Substitutions in a nanobody against a Staphylococcus DUF1798 protein

The target is a DUF1798 domain-containing protein from Staphylococcus: MTERPFQQLLADISEVESRYIAAREGQQYDFNNDIVPFVGQIDAHLTQTEQATQQFIAQRERIETLLKTLSVSCHDARTSKKQFYDQLKTIKHDIMTIMQ

The starting binder is a nanobody of 126 residues: EVQLVESGGGLVQPGGSLRLSCAASGRTSSILAMAWFRQAPGQEREFVAGISLADGKTLYADSVRGRFTNSRDNSKNTLYLQMNSLRAEDTAVYYCAAGLPLYSADLPDSSKYVYWGQGTLVTVSS

In silico complex, binder last:
Amino acid sequence: MTERPFQQLLADISEVESRYIAAREGQQYDFNNDIVPFVGQIDAHLTQTEQATQQFIAQRERIETLLKTLSVSCHDARTSKKQFYDQLKTIKHDIMTIMQ
Amino acid sequence: EVQLVESGGGLVQPGGSLRLSCAASGRTSSILAMAWFRQAPGQEREFVAGISLADGKTLYADSVRGRFTNSRDNSKNTLYLQMNSLRAEDTAVYYCAAGLPLYSADLPDSSKYVYWGQGTLVTVSS
């Protein structure tokens, strides 16, 4: 029950990384057709994790903050590679802490 | 799915003050920034003030810096614009916007905003 919404976030992180790699290779994304729907999807998945558990508040808040930012910044080739991957590692660590 | 409702507009004399409010409702967790834009008759819509919801940093257009103050409620659902020392050129319909600017430099870019209010009229006239 609690783990399924966080497993969805792991899949979201894979898609975030895929979009970033593509952006750095020259992929252009349309704001209304590509970016806004993706951000909305990530937001909906984050909402499901809030409903799944009342524990791990600090980790959940950090996941929400970072993933919301990454869901937009992954579409911009100018996003720092180091910052992007450091933030991604942080989110993965927090998810694994929650899922144990 | 985010609704924005502006209020607080009206008629005021030059040198006067008004406070605009923008109440946000719905899935506000999906937005990263809020801003005020304004449009005078026959003019392009222009940026007035914006705030990042992530870090609270504010940016102002040069024409209003020192006279207008952007702020928000601790609940994070209402954005305010305190307008002091009003001038005739401040006459416009003021719009609240919410969207996805990541950096303070992006706050003036109206194309980064997803949700817009219907506007509130501010008239500065003697």

The site is mostly helical, with one stretch of the target running from Phe31 to Thr47 and another from Lys68 to Ser73, followed by a loop bearing Asp76 and Arg78. The binder initially meets it through Arg27, Ser29, Ser30 and Leu32 in CDR1, and Leu100, Leu102, Lys112 and Val114 in CDR3. Numbering is sequential along each chain and follows no antibody scheme.

All structures, and all gains or losses in binding, are computed rather than measured. Each candidate is made from and compared with the template, the best design up to that point.

1. The first candidate changes serine 30 to isoleucine in CDR1, where the serine rests against target Asp43. Should this substitution be adopted, the target is predicted to be held more tightly. Ile30 keeps that contact, probably covering more surface with its larger side chain. In CDR3, binder Tyr103 gains a hydrogen bond to target Thr79 and binder Asp106 a salt bridge to target Arg78, while binder Val114 loses target Val36. This becomes the template.

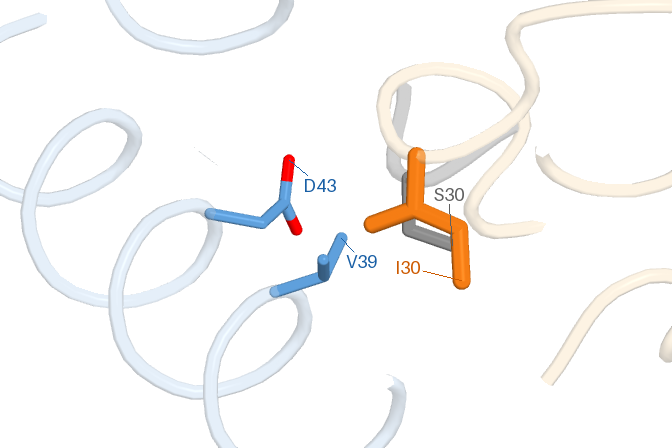
Serine 30 to isoleucine beside target Val39 and Asp43, with the old side chain gray, the new one orange and target residues blue. Each close-up shows one of several predicted models, with close polar atoms joined by dashes; the text follows the consensus of the predictions, so the two can differ.

2. This candidate changes arginine 27 to lysine and isoleucine 30 to tryptophan. Both old residues meet target Asp43, the arginine through a salt bridge, and the arginine also hydrogen-bonds to the backbone of target Gly40. With this pair, predicted binding suffers badly, and no reliable complex emerges. Lysine keeps the charge but offers fewer hydrogen bonds, and tryptophan may be too bulky; either could be responsible. The template stands.

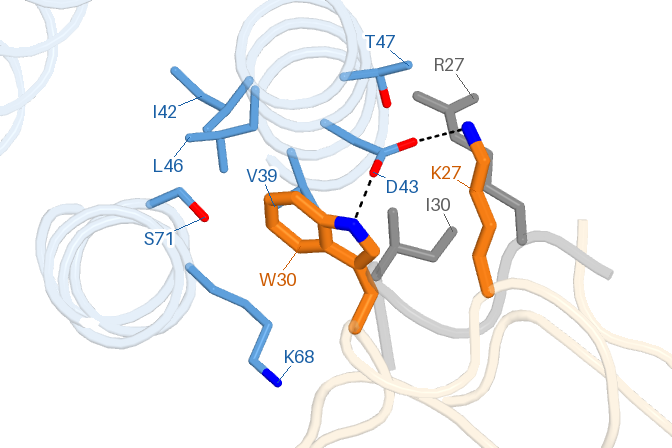
Lysine 27 and tryptophan 30 near target Val39, Asp43, Thr47 and Lys68.

3. In CDR3, the substitutions are leucine 100 to valine and valine 114 to tyrosine. The leucine lies against target Phe31, Val36 and Val39, and the valine against Phe31. This variant is expected to bind far less tightly than the template and is dropped. Its position on the target is uncertain, but shortening one side chain while enlarging another may spoil the fit to this hydrophobic patch.

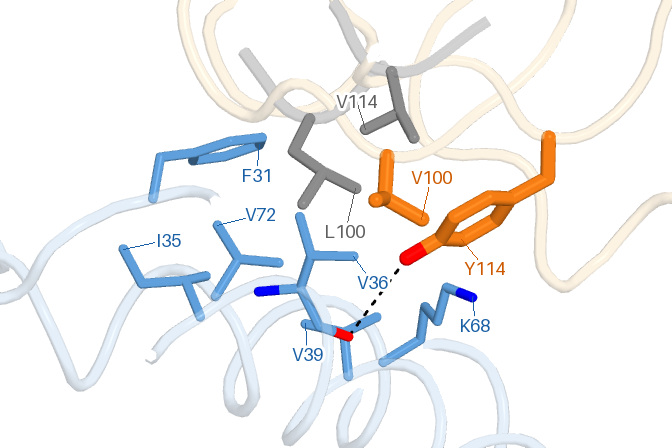
Valine 100 and tyrosine 114 with target Phe31, Val36 and Val39.

4. Next come aspartate 106 to lysine and serine 111 to arginine. The aspartate forms a salt bridge with target Arg78 but also sits near the like charge of target Asp76; the serine grazes target Phe31. Carrying both, the binder is predicted to bind much worse, so the template stays. No dependable arrangement is found. Losing the bridge and facing Arg78 with a positive charge may outweigh any relief near Asp76, though binder Arg111 could also contribute.

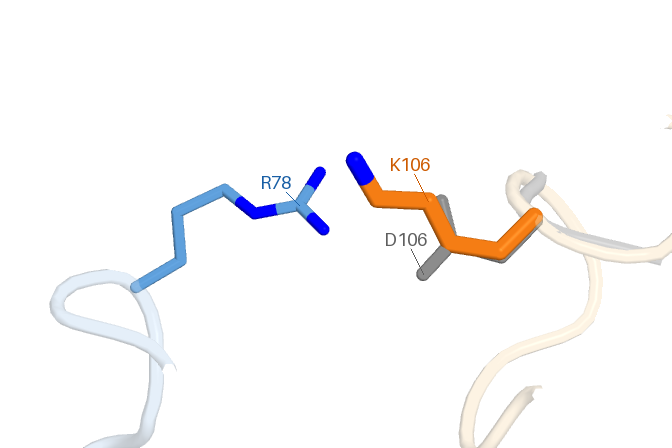
Aspartate 106 to lysine beside target Arg78, with the variant laid onto the template's pose.

5. The single substitution here is isoleucine 30 to tyrosine, replacing a residue that touches target Asp43. The prediction is that it weakens binding. Tyr30 lies against target Val39 and Gly40 instead. Binder Arg27 trades its hydrogen bond to Gly40 for contact and a hydrogen bond with target Thr47, and binder Tyr103 loses its bond to target Thr79. The ring seems to fit this helix face less well than isoleucine, which is retained.

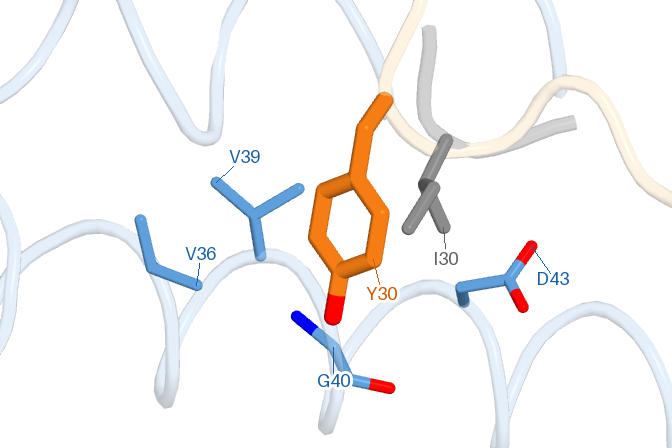
Isoleucine 30 to tyrosine with target Val39, Gly40 and Asp43.

6. This candidate changes tyrosine 103 to isoleucine, at the CDR3 residue that hydrogen-bonds to target Thr79. Should it be adopted, the target is expected to be held far more weakly, so tyrosine stays. The binder cannot be placed with confidence. Isoleucine removes both the hydroxyl and the flat ring, and its branched shape may suit the neighboring target loop poorly.

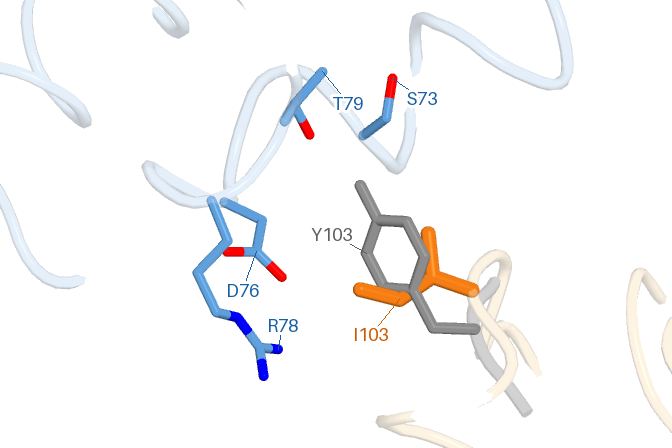
Tyrosine 103 to isoleucine near target Asp76, Arg78 and Thr79.

7. The substitution is leucine 102 to tyrosine, where the leucine spans target Thr69, Val72 and Ser73. On this change, modelled binding suffers. Tyr102 keeps only the Ser73 contact, which suggests that a rigid ring follows the helix surface less closely than leucine does. The template is unchanged.

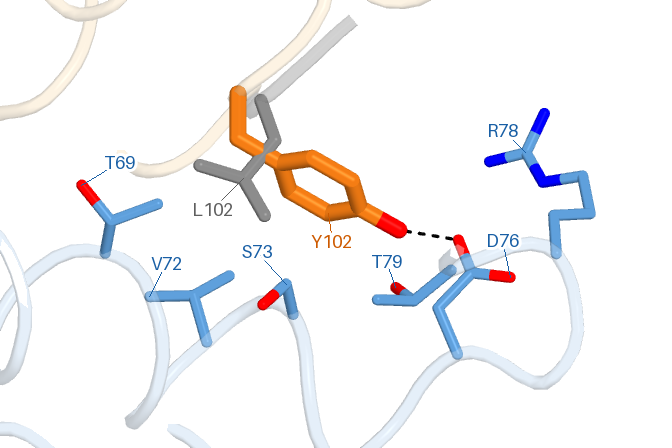
Leucine 102 to tyrosine with target Thr69, Val72 and Ser73.

8. This candidate combines leucine 100 to arginine with lysine 112 to arginine. Both old residues touch target Phe31, and the leucine also meets target Val36 and Val39. The variant is predicted to bind far less tightly than the template and is set aside. There is no trustworthy complex to inspect. Burying a charge at position 100 is a plausible cost, but it cannot be separated from the milder change at 112.

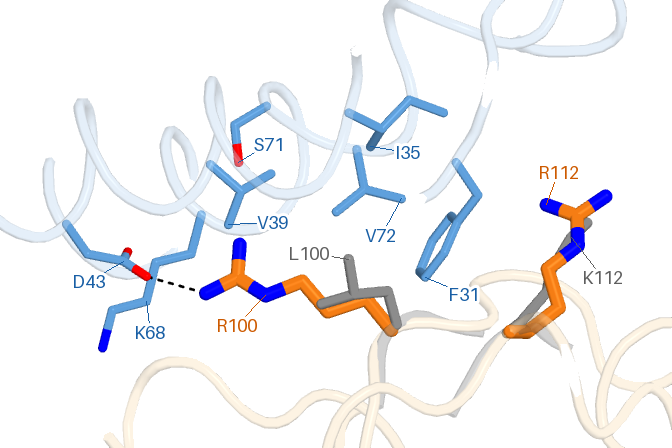
Arginines 100 and 112 with target Phe31, Ile35, Val39 and Val72.

9. In CDR1, the substitutions are isoleucine 30 to valine and leucine 32 to valine. In the template these residues touch target Asp43 and Val72 respectively. Carrying the two valines, the binder is computed to bind much worse, and neither is kept. The binding mode is unresolved. Each side chain loses just one carbon, so together they may fall short of a surface that needs close contact.

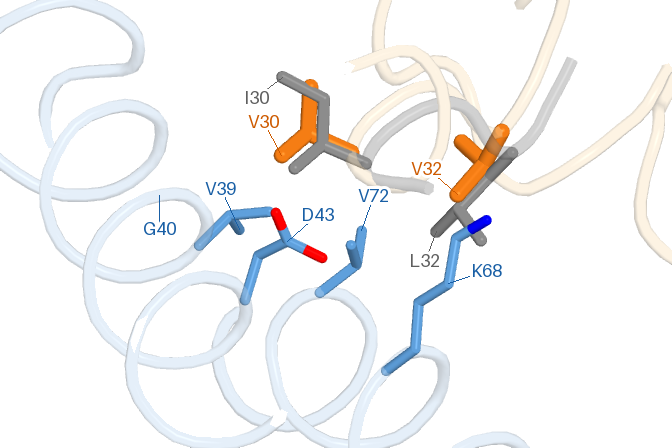
Valines 30 and 32 near target Val39, Asp43, Lys68 and Val72.

10. Next are arginine 27 to aspartate and isoleucine 30 to threonine. The arginine bonds to target Asp43 and the Gly40 backbone, and the isoleucine leans on Asp43. The prediction is that the pair greatly weakens binding, leaving the template in place. No credible complex results. Aspartate would turn attraction to Asp43 into repulsion, and threonine offers less nonpolar surface; both may matter.

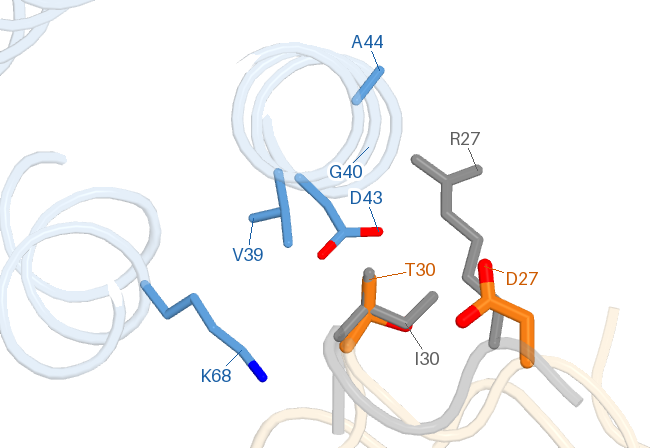
Aspartate 27 and threonine 30 with target Val39, Gly40 and Asp43.

11. This candidate changes alanine 54 to arginine in CDR2 and valine 114 to isoleucine in CDR3. The alanine has no steady target contact, and the valine touches target Phe31. Should both be adopted, the target is predicted to be held more tightly. Ile114 reaches target Val36 as well as Phe31, and Arg54 brushes target Thr69, while binder Tyr103 loses its hydrogen bond to target Thr79. Fuller coverage of the hydrophobic patch is a plausible reason, though neither substitution is tested alone. Both enter the template.

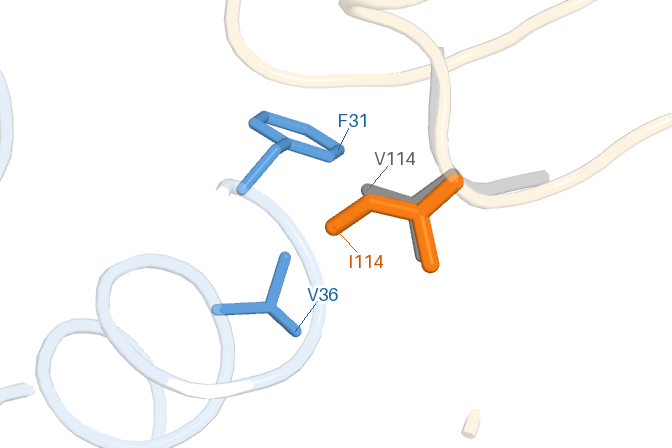
Valine 114 to isoleucine beside target Phe31 and Val36.

12. The substitutions are isoleucine 30 to tryptophan and leucine 100 to arginine. In the current template the isoleucine touches target Val39, and the leucine target Phe31, Val39 and Val72. With these two, predicted binding suffers severely, and the binder finds no convincing placement. Extra bulk and a new charge may both disturb the packing around Val39. Neither is carried forward.

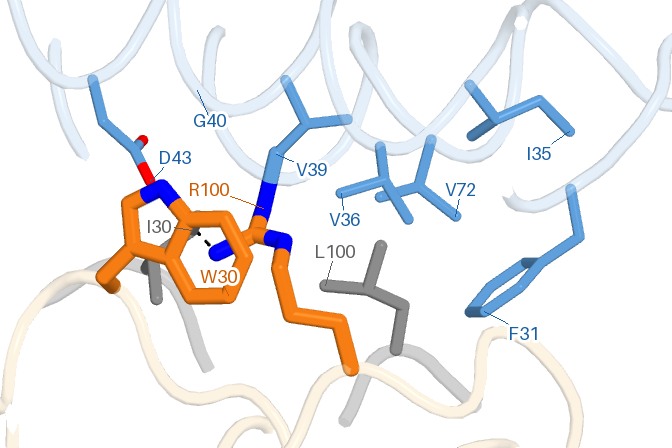
Tryptophan 30 and arginine 100 with target Phe31, Val39, Asp43 and Val72.

13. This candidate pairs leucine 100 to phenylalanine with serine 111 to leucine. Leu100 sits among target Phe31, Val39 and Val72, while Ser111 only skims Phe31. The variant is expected to bind far less tightly than the template, which stays. The complex is too uncertain to read. Both new residues are hydrophobic, so the trouble may be shape: a ring crowding position 100, or a larger residue at 111 distorting CDR3.

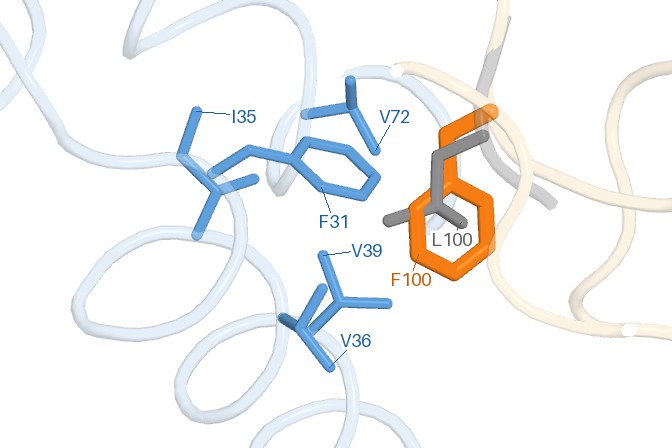
Leucine 100 to phenylalanine among target Phe31, Val39 and Val72.

14. Here the changes are leucine 100 to histidine and lysine 112 to arginine. The leucine contacts target Phe31, Val39 and Val72, and the lysine now has only slight contact with Phe31. Carrying these, the binder is predicted to bind much worse, with no settled position on the target. A polar ring probably suits the patch poorly, although Arg112 again clouds the attribution. The template is kept.

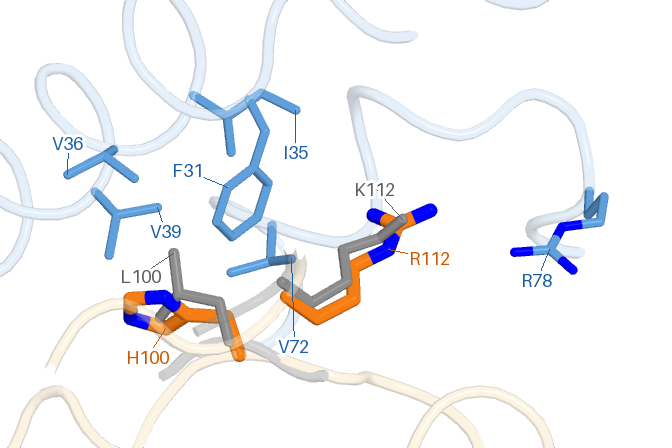
Histidine 100 and arginine 112 with target Phe31, Val39 and Val72.

15. The single substitution is isoleucine 114 to glutamate, at a residue lying against target Phe31 and Val36. The prediction is that it sharply weakens binding, so isoleucine remains. No reliable structure is obtained. A carboxylate would probably have to shed water against these nonpolar side chains without gaining a charged partner.

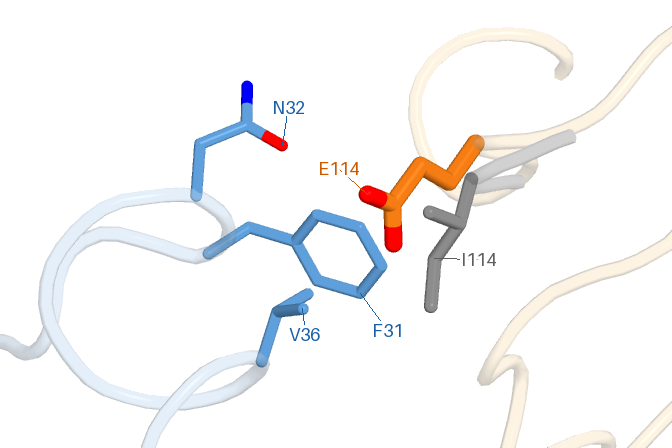
Isoleucine 114 to glutamate near target Phe31, Asn32 and Val36.

16. This candidate changes tyrosine 103 to proline and tyrosine 113 to phenylalanine. The tyrosines make only glancing contact, with target Thr79 and Phe31 respectively. Should the pair be adopted, the target is expected to be held far more weakly, and the template stands. The complex is poorly defined, and such light contacts do not explain the loss. Proline may reshape CDR3, or the hydroxyl at 113 may support the binder's own structure.

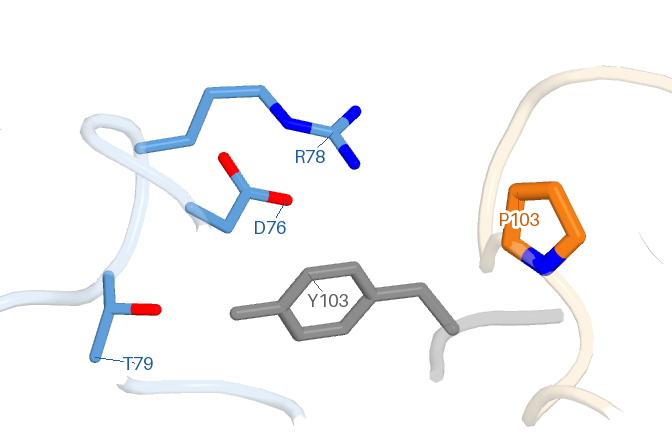
Tyrosine 103 to proline near target Asp76, Arg78 and Thr79, with the variant laid onto the template's pose.

17. The substitutions are serine 29 to proline and tyrosine 103 to phenylalanine. The serine hydrogen-bonds to target Asp43 and, through its backbone, to target Lys68; the tyrosine grazes target Thr79. With this pair, predicted binding improves. Phe103 lies against target Arg78, a partner that suits an aromatic ring. Pro29 gives up both bonds and only brushes Asp43, but binder Ile30 gains side-chain contact and a backbone hydrogen bond there, and binder Arg27 switches its hydrogen bond from target Gly40 to Thr47. The ring contact, a reseated CDR1 or both may account for the gain. This becomes the template.

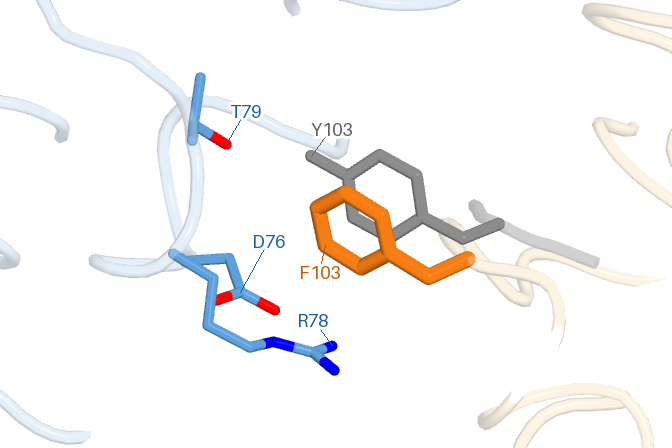
Tyrosine 103 to phenylalanine with target Asp76, Arg78 and Thr79.

18. This candidate changes isoleucine 30 to arginine and lysine 112 to isoleucine. Ile30 now touches target Val39, Asp43 and Lys68, with a backbone hydrogen bond to Asp43, and Lys112 rests on target Phe31. The variant is predicted to bind far less tightly than the template and is not kept. Its placement is unreliable. Arginine could pair with Asp43 but would also approach the positive Lys68, and isoleucine may not reproduce the reach of the lysine at 112.

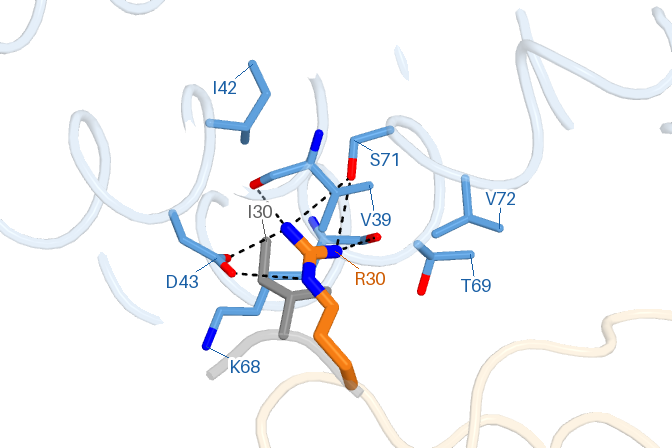
Isoleucine 30 to arginine among target Val39, Asp43 and Lys68.

The best design is candidate 17, which carries Pro29, Ile30, Arg54, Phe103 and Ile114. It is predicted to bind far better than the starting nanobody, with a confidently modelled interface: EVQLVESGGGLVQPGGSLRLSCAASGRTPIILAMAWFRQAPGQEREFVAGISLRDGKTLYADSVRGRFTNSRDNSKNTLYLQMNSLRAEDTAVYYCAAGLPLFSADLPDSSKYIYWGQGTLVTVSS

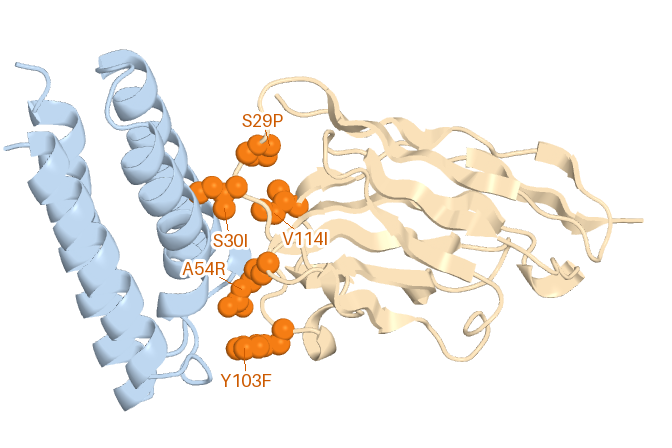
The whole final complex, with the target pale blue, the binder pale orange and the side chains that differ from the start as orange spheres.

Against this target, the predictions favor medium-sized aliphatic side chains on the hydrophobic surface formed by Phe31, Val36, Val39 and Val72. Binder Leu100 and Ile114 cover much of it, flanked by Leu32 on Val72 and Lys112 on Phe31. Every candidate replacing Leu100 fares far worse, though each carries a second substitution. Binder position 30 favors isoleucine over serine or tyrosine, and position 102, beside target Ser73 and Asp76, favors leucine over tyrosine.

Around this surface, the predictions favor complementary charges: binder Arg27 against target Asp43, with a hydrogen bond to Thr47, and binder Asp106 against target Arg78. Position 103 appears to need an aromatic ring near Arg78, while its hydroxyl is dispensable. Binder Pro29 and Arg54, the latter touching target Thr69, belong to improved candidates, but their separate contributions are unknown.

The clearest things to avoid, each predicted to weaken binding on its own, are glutamate at 114, isoleucine at 103 and tyrosine at 30 or 102. Paired substitutions also counsel against reversing the charge at 27 or 106, shortening 30 and 32 together, and altering the size or polarity of 100.